# Substitutions in a minibinder against a bacterial DUF4160 protein

The target, a bacterial DUF4160 domain-containing protein: MPTVFQIGPYRFLFYASDGDEPIHIHVKREDNMAKFWIHPIRLAFNIGFSPHELRDIEKLIEENKTHVERKWNEFFGRC

The starting minibinder, 67 residues long: MSIAEVVRLLVRKVKLSPRKALKYAREMLRNARGEPRVIEIEGRRYIYMIDPEGEAYLAPAEAAQAA

This is the structural model for those sequences.
């Protein structure tokens, strides 16, 4: 699955089955995984990230929101 | 992703013996791909996910709920 972007230790990605849900993004680091909705930006679930990390991740998503939206449409709007 | 990777995760994060970890790893792999699920291990609740590519994630449930 393609990485949408990576910032430091955090890899942000979509899964192929994601297109049937509202726009969201997954973030991975080592054994940790979280999902955030985008409209509005809100944690969907968290597996292992600390509250500090979640705040950092949310800020990164906010800073890159337009890029996430463009890539979502590219990945799921083309099919 | 192999059952061995899930076993190693359980030994490391839950501190299970390899034998117990294998038991739970089988249940976890049987029950999910692509969505978070909850499993109770030794009286504690954990949230886990096996993603569509077979990678595993596991952590204590932050707000443990008594059933």
């Amino acid at each position: 699955m393609p990485t949408v972007f990576q910032i430091g230790p955090y890899r942000f990605l979509f899964y192929a089955s994601d297109g049937d849900e509202p726009i969201h993004i997954h973030v991975k680091r080592e054994d940790n995984m979280a999902k955030f909705w985008i409209h509005p930006i809100r944690l969907a679930f968290n597996i292992g990230f600390s509250p500090h990390e979640l705040r950092d991740i949310e800020k990164l998503i906010e800073e890159n929101k337009t890029h996430v939206e463009r890539k979502w449409n590219e990945f799921f709007g083309r099919c | 992703m192999s059952i061995a990777e899930v076993v190693r995760l359980l030994v490391r994060k839950v501190k299970l013996s390899p034998r117990k970890a294998l038991k739970y790893a089988r249940e976890m792999l049987r029950n999910a791909r692509g969505e978070p699920r909850v499993i109770e291990i030794e009286g504690r609740r954990y949230i886990y996910m096996i993603d569509p590519e077979g990678e595993a994630y596991l952590a204590p449930a932050e707000a443990a709920q008594a059933a």

The site lay mostly on the target's strands, where Met33, Phe45 and Ile47 formed a hydrophobic patch, with Tyr15, Lys28, Asp31 and Asn32 providing a more polar border. Binder Pro36 and Met49 rested on target Phe45, while binder Ile47, Tyr57 and Ala59 met the target's own Ile47. Binder Arg12 paired with target Asp31, and binder Asp51 and Glu55 with target Lys28.

All structures and outcomes here are model predictions, untested by experiment.

## 1. M49Y+L58I

For M49Y+L58I, the predicted outcome was a gain of affinity. On the binder's second strand, Met49 had reached only target Phe45, whereas Tyr49 covered Met33, Phe45 and Ile47. Binder position 58 stayed marginal, and Tyr57 stopped packing against target Lys28. The broad ring plausibly suited the hydrophobic patch, though neither substitution was tested alone. Both were carried forward.

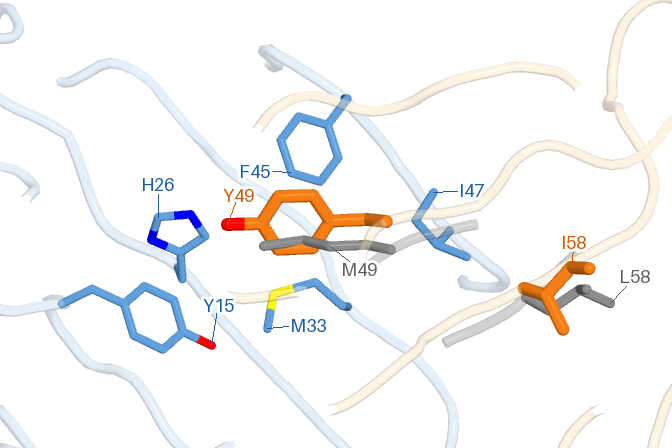
M49Y+L58I, with old side chains in gray, new ones in orange, and target Tyr15, His26, Met33, Phe45 and Ile47 in blue. In every panel, a dashed line is a polar contact in that particular model; the text goes by what most predictions agree on, which may be fewer bonds.

## 2. Y48F+P52F+Y57L

The model gave Y48F+P52F+Y57L severely impaired binding, with no reliable placement. Tyr57, on the binder's third strand, had hydrogen-bonded to target Lys28 and lain against Asp31, Asn32, Met33 and Ile47. Leucine lacks both the ring and the hydroxyl, a likely cost, although the two new phenylalanines may have contributed.

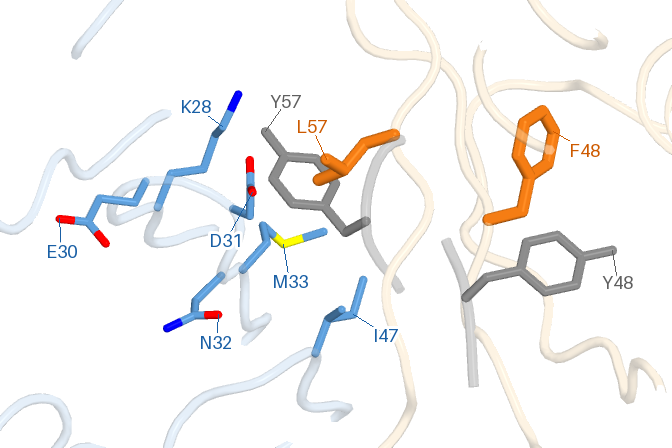
Y57L and Y48F near target Lys28, Asp31, Asn32, Met33 and Ile47.

## 3. L9F+Y48W

The L9F+Y48W variant was predicted to bind worse. Position 9, in the binder's first helix, made no lasting target contact with either side chain, and position 48 only grazed target Ile47 before and after. The contacts did not explain the loss.

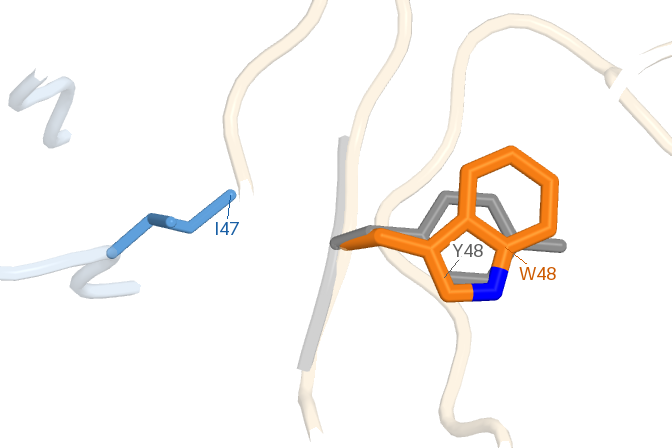
Y48W beside target Ile47.

## 4. Y57E+A59Y

Y57E+A59Y was expected to bind far more weakly than the running best. No dependable complex emerged. Glutamate would put a charge where the binder's ring had met target Met33 and acidic Asp31, while tyrosine might not fit where the small Ala59 had touched target Ile47.

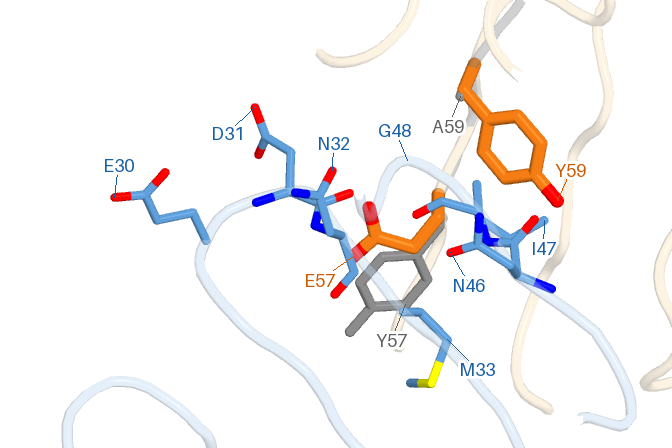
Y57E+A59Y laid onto the earlier pose, with target Asp31, Met33, Ile47 and Gly48.

## 5. L9Y+P52F

As modelled, L9Y+P52F was a much worse binder. In the binder's loop, Phe52 kept proline's contact with target Tyr15 and added Ser17, while Tyr9 found no steady partner. Binder Arg12 lost its salt bridge to target Asp31, so the extra contact came with a cost elsewhere.

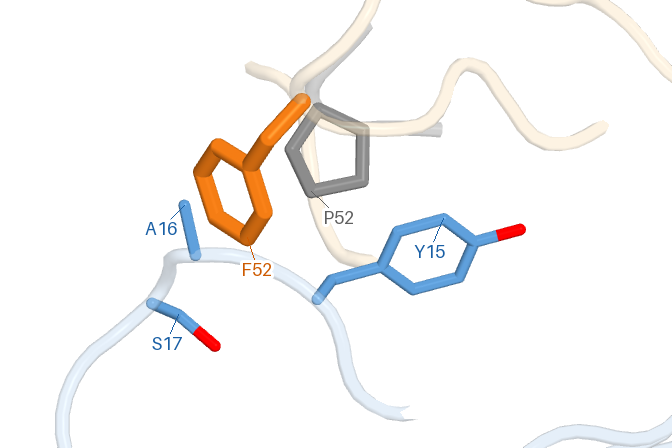
P52F with target Tyr15, Ala16 and Ser17.

## 6. I47L+D51G+P52S

For I47L+D51G+P52S, the prediction was a loss of affinity. Binder Leu47 still met target Ile47, but Gly51 gave up aspartate's hydrogen bond and packing with target Tyr15, and Ser52 only brushed that ring. Binder Tyr49 and Glu55 picked up Tyr15, and Gln65 gained a backbone bond to target Asn46, apparently without making up the difference.

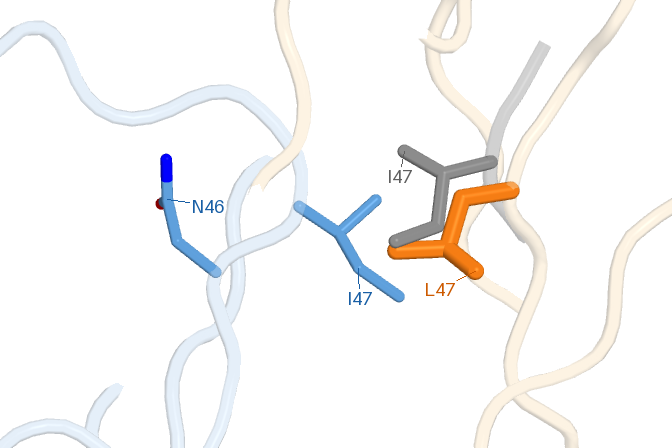
I47L with target Asn46 and Ile47.

## 7. P36R+Y49M+P52F

The model returned impaired binding for P36R+Y49M+P52F. Binder Arg36 stayed on target Phe45 and Phe52 reached target Tyr15 and Ser17, but Met49 lacked tyrosine's contact with target Ile47. The binder shifted, gaining contacts along the polar border while Tyr57 lost its hydrogen bond to target Lys28. This was consistent with a preference for tyrosine at 49, without isolating it.

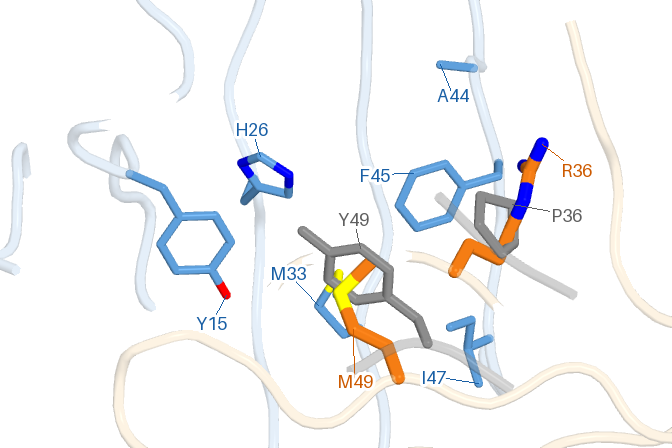
Y49M and P36R near target Met33, Phe45 and Ile47.

## 8. R12Q+I47V+Y49K

The R12Q+I47V+Y49K variant was predicted to bind far worse and could not be placed with confidence. Glutamine removed the charge that had paired with target Asp31, valine shortened the side chain facing target Ile47, and lysine replaced the ring over the hydrophobic patch. Any of these could have hurt.

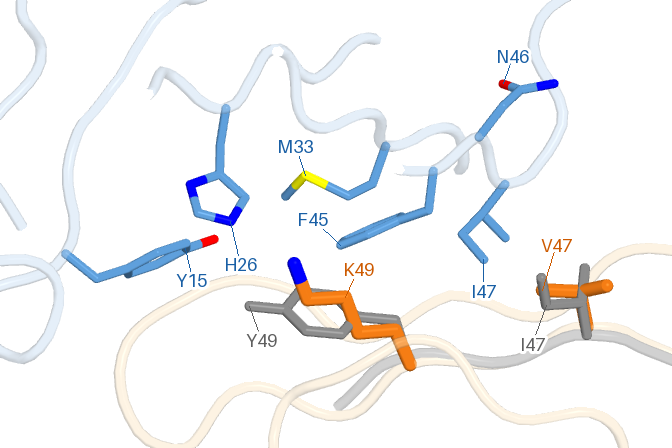
Y49K and I47V laid onto the earlier pose, with target Met33, Phe45 and Ile47.

## 9. Y49K+Y57H

Weaker binding than the running best was expected for Y49K+Y57H. Binder Lys49 retained target Met33 and Phe45 but lost Ile47. Binder His57 kept target Met33 and Ile47 and hydrogen-bonded to the Asp31 backbone in place of Lys28. Binder Asp51 left target Tyr15. New salt bridges, from binder Asp51 and Glu53 to target Lys28 and Arg11, seemingly could not replace the lost packing and hydrogen bonds.

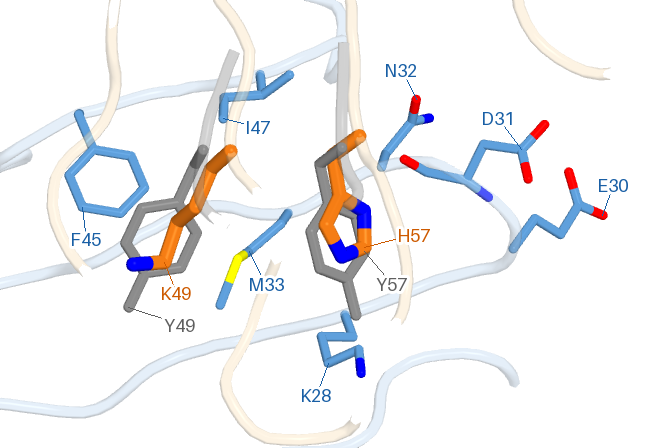
Y49K+Y57H with target Lys28, Asp31, Met33, Phe45 and Ile47.

## 10. Y57W+A59I

Y57W+A59I was computed to be a much worse binder. Trp57 covered tyrosine's target partners but made no hydrogen bond to Lys28. Binder Ile59 still touched target Ile47, while binder Ile47 lost that contact. Two enlarged neighbours on one strand may have crowded this spot.

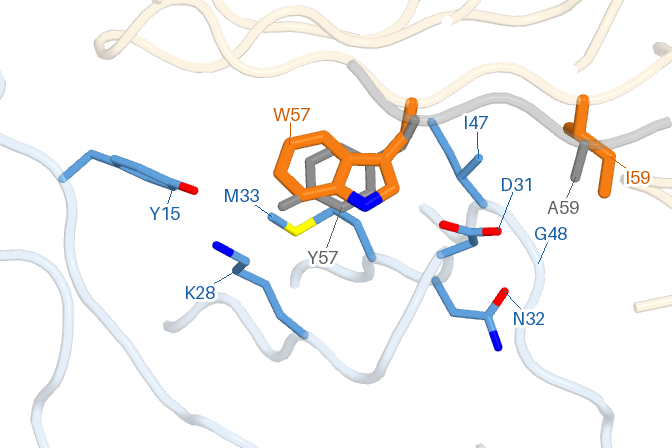
Y57W+A59I with target Lys28, Asp31, Asn32, Met33 and Ile47.

## 11. I47Y+Y49V

The predicted outcome of I47Y+Y49V was a loss of affinity. Binder Tyr47 only skimmed target Asn46 and Ile47, Val49 kept target Met33 and Phe45 but fell short of Ile47, and the binder moved. Relocating the ring along the strand probably left target Ile47 less well covered.

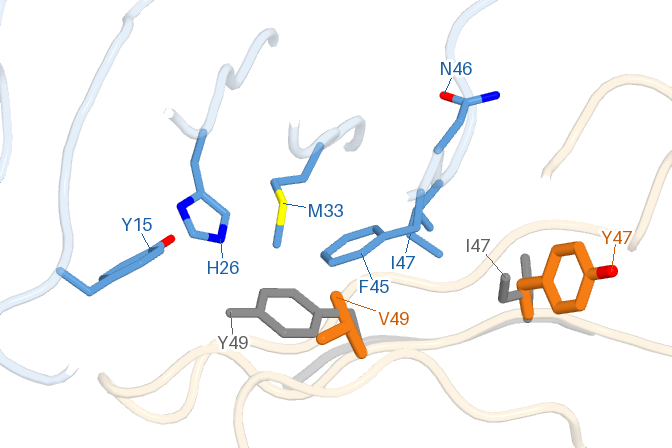
I47Y+Y49V with target Met33, Phe45, Asn46 and Ile47.

## 12. N31E+A66L

The model gave N31E+A66L improved binding. Position 31, in the binder's second helix, had no steady target contact before or after. On the fourth strand, Leu66 just reached target Ala44 and Phe45, which alanine had not. So light a touch did not clearly explain the gain. Both substitutions were carried forward.

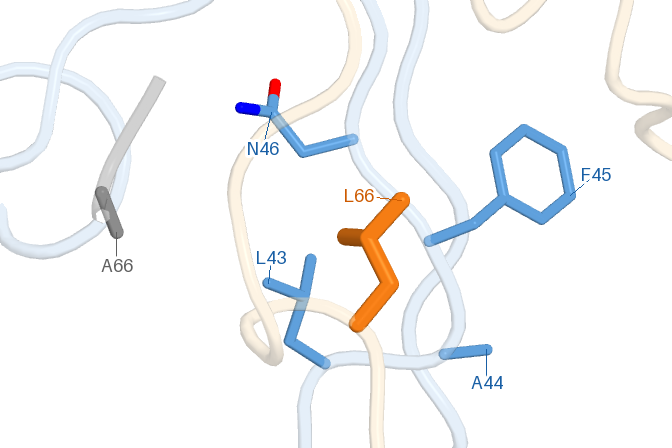
A66L near target Ala44 and Phe45, with the old binder laid onto the new pose.

## 13. E55F+Y57W+I58V

The E55F+Y57W+I58V variant was predicted to bind far worse, and no trustworthy arrangement was found. Binder Glu55 and Tyr57 had held target Lys28 by a salt bridge and a hydrogen bond, while Ile58 was peripheral. Neither new aromatic side chain offers lysine an oxygen, a plausible reason for the loss.

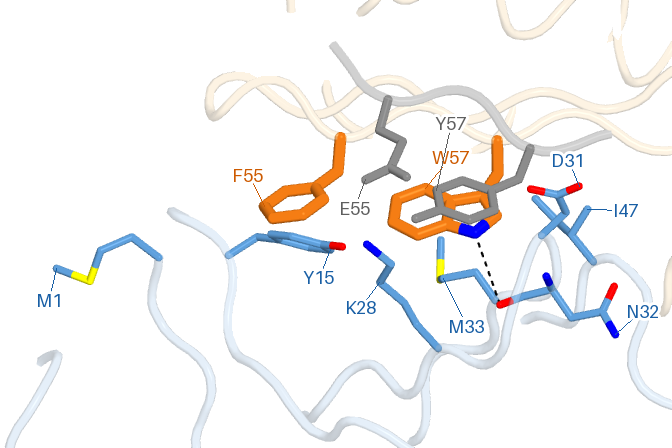
Y57W and E55F with target Tyr15, Lys28, Asp31 and Met33.

## 14. S2K+V14L+Q65F

S2K+V14L+Q65F was expected to bind more strongly than the running best. Binder Gln65 had lacked a steady partner, but Phe65 lay along target Leu43, Ala44, Phe45 and Asn46, with a backbone-to-backbone hydrogen bond to Asn46. The ring probably helped seat the binder's fourth strand against the target's strand. The two first-helix substitutions made no lasting target contact, though indirect effects remained possible. All three were carried forward.

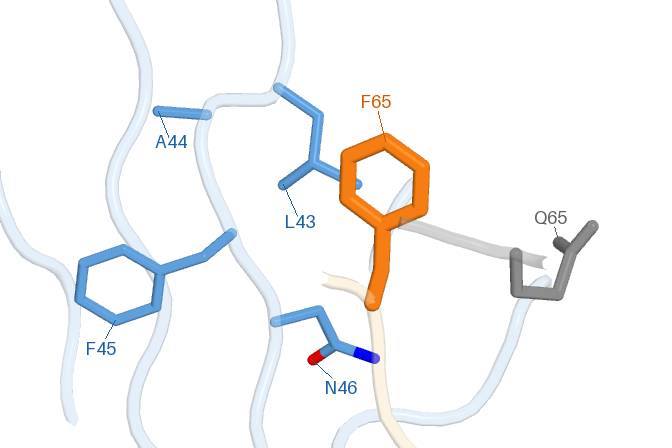
Q65F with target Leu43, Ala44, Phe45 and Asn46, the old binder laid onto the new pose.

## 15. R12I+P36L+A64H

As modelled, R12I+P36L+A64H was a much worse binder. Leu36 added target Ile47 to proline's Phe45 contact, but Ile12 lost the salt bridge to target Asp31, and His64 lost alanine's faint contacts. Binder Ala63 also lost its backbone bond to target Gly48, and Phe65 left target Leu43 and Ala44, suggesting that the binder's C-terminal segment had loosened.

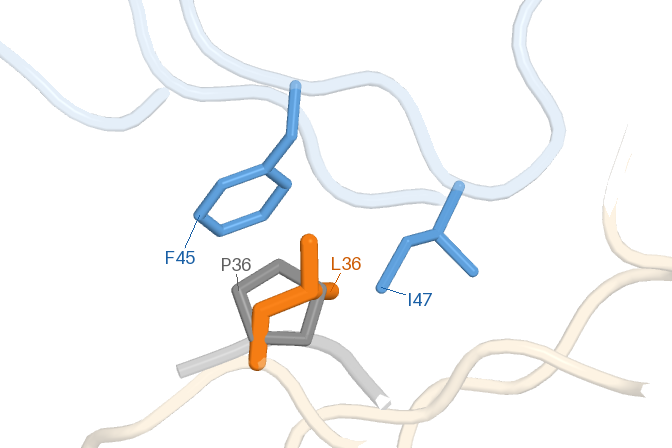
P36L with target Phe45 and Ile47.

## 16. D51Q+Y57E

For D51Q+Y57E, the prediction was a large loss of affinity, without a credible bound structure. Glutamine altered a hydrogen-bonding partner of target Tyr15, and glutamate again replaced the ring at binder position 57. A carboxylate might pair with target Lys28, but probably suited neighbouring Asp31 and Met33 poorly.

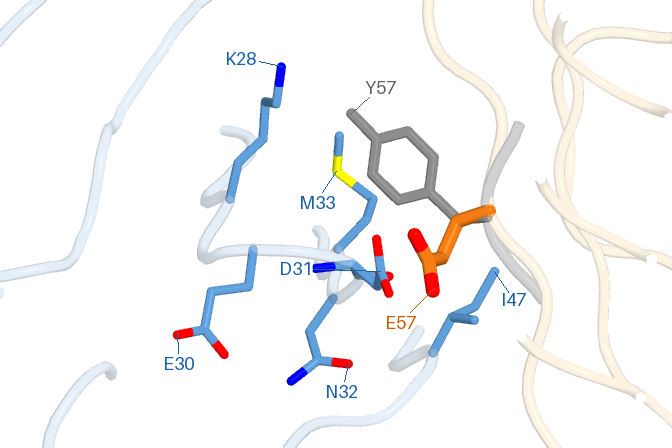
Y57E laid onto the earlier pose, with target Lys28, Glu30, Asp31 and Met33.

## 17. P36I+D51H

The model returned severely impaired binding for P36I+D51H. Binder Ile36 added target Ile47, and His51 stayed against target Tyr15 but hydrogen-bonded to Asp18 instead. Binder Glu53 gained bonds to the backbone of target Ala16 and Ser17. Meanwhile binder Pro52 left target Tyr15, Tyr57 lost its bond to target Lys28, and Phe65 left target Ala44. The rearranged network was apparently a poor exchange.

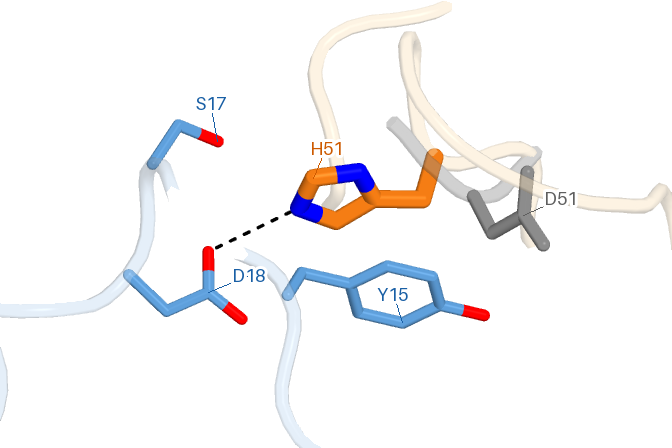
D51H with target Tyr15, Ser17 and Asp18.

## 18. E55Q+A63L+A67S

The E55Q+A63L+A67S variant was predicted to bind worse. Binder Leu63 and Ser67 kept their backbone bonds and added hydrogen bonds to target Asn46 and Ala44, respectively. However, neutral Gln55 lost the salt bridge to target Lys28, and binder Phe65 came off target Phe45, which may have outweighed the additions.

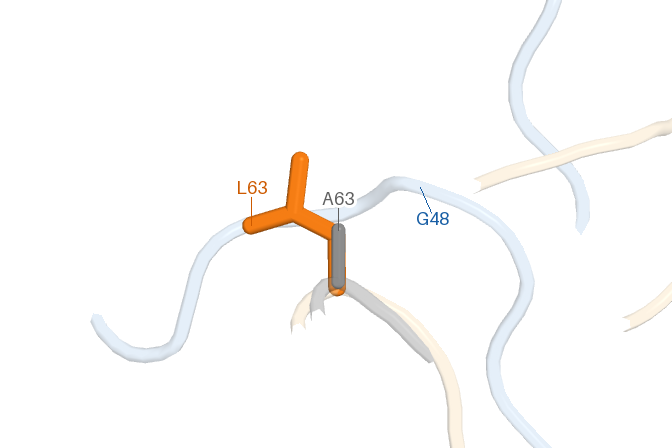
A63L beside target Gly48.

## 19. I47L+Y49K

I47L+Y49K was expected to bind far more weakly than the running best, and its position on the target was uncertain. Binder Tyr49 had by then spanned target His26, Met33, Phe45 and Ile47, a surface that lysine would probably cover poorly. Each substitution had appeared in an earlier variant that still docked, so disturbing two partners of target Ile47 on the same strand in this way may have compounded the cost.

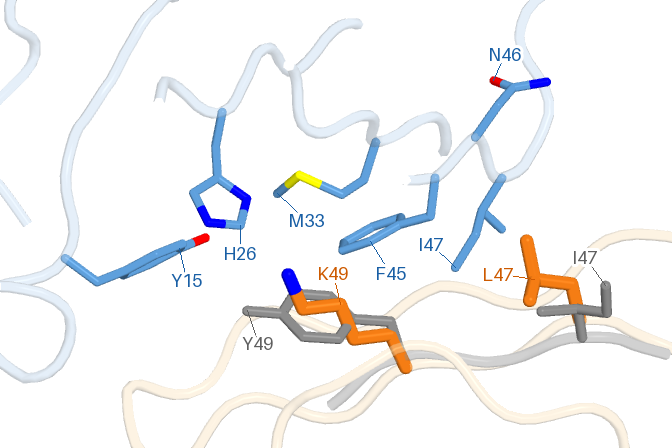
I47L+Y49K laid onto the earlier pose, with target His26, Met33, Phe45 and Ile47.

## The overall best and what the target wants

Variant 14 was the overall best, carrying S2K+V14L+N31E+M49Y+L58I+Q65F+A66L. It was predicted to bind far better than the start, with a confidently modelled interface.

Its sequence: MKIAEVVRLLVRKLKLSPRKALKYAREMLREARGEPRVIEIEGRRYIYYIDPEGEAYIAPAEAAFLA

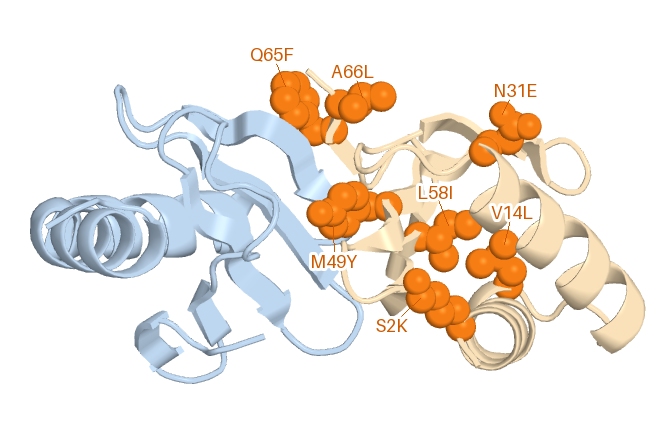
The final complex, with the target pale blue, the binder pale orange, and side chains that differ from the start as orange spheres.

The predictions favored three aromatic side chains on the binder: Tyr49 across the hydrophobic patch, Tyr57 combining packing with a hydrogen bond to target Lys28, and Phe65 along target Leu43 to Asn46. Compact nonpolar residues at binder positions 36, 47 and 59 filled in around target Phe45 and Ile47. The backbone at binder positions 63, 65 and 67 paired with target Gly48, Asn46 and Ala44.

At the polar border, they favored binder Arg12 opposite target Asp31, Glu55 opposite target Lys28, and Asp51 with Pro52 against target Tyr15. They disfavored variants that replaced either interface tyrosine, removed those charges, or added bulk at binder positions 36, 47, 52 or 59, even when new contacts appeared. Because every variant combined substitutions, these preferences for individual positions remain inferences.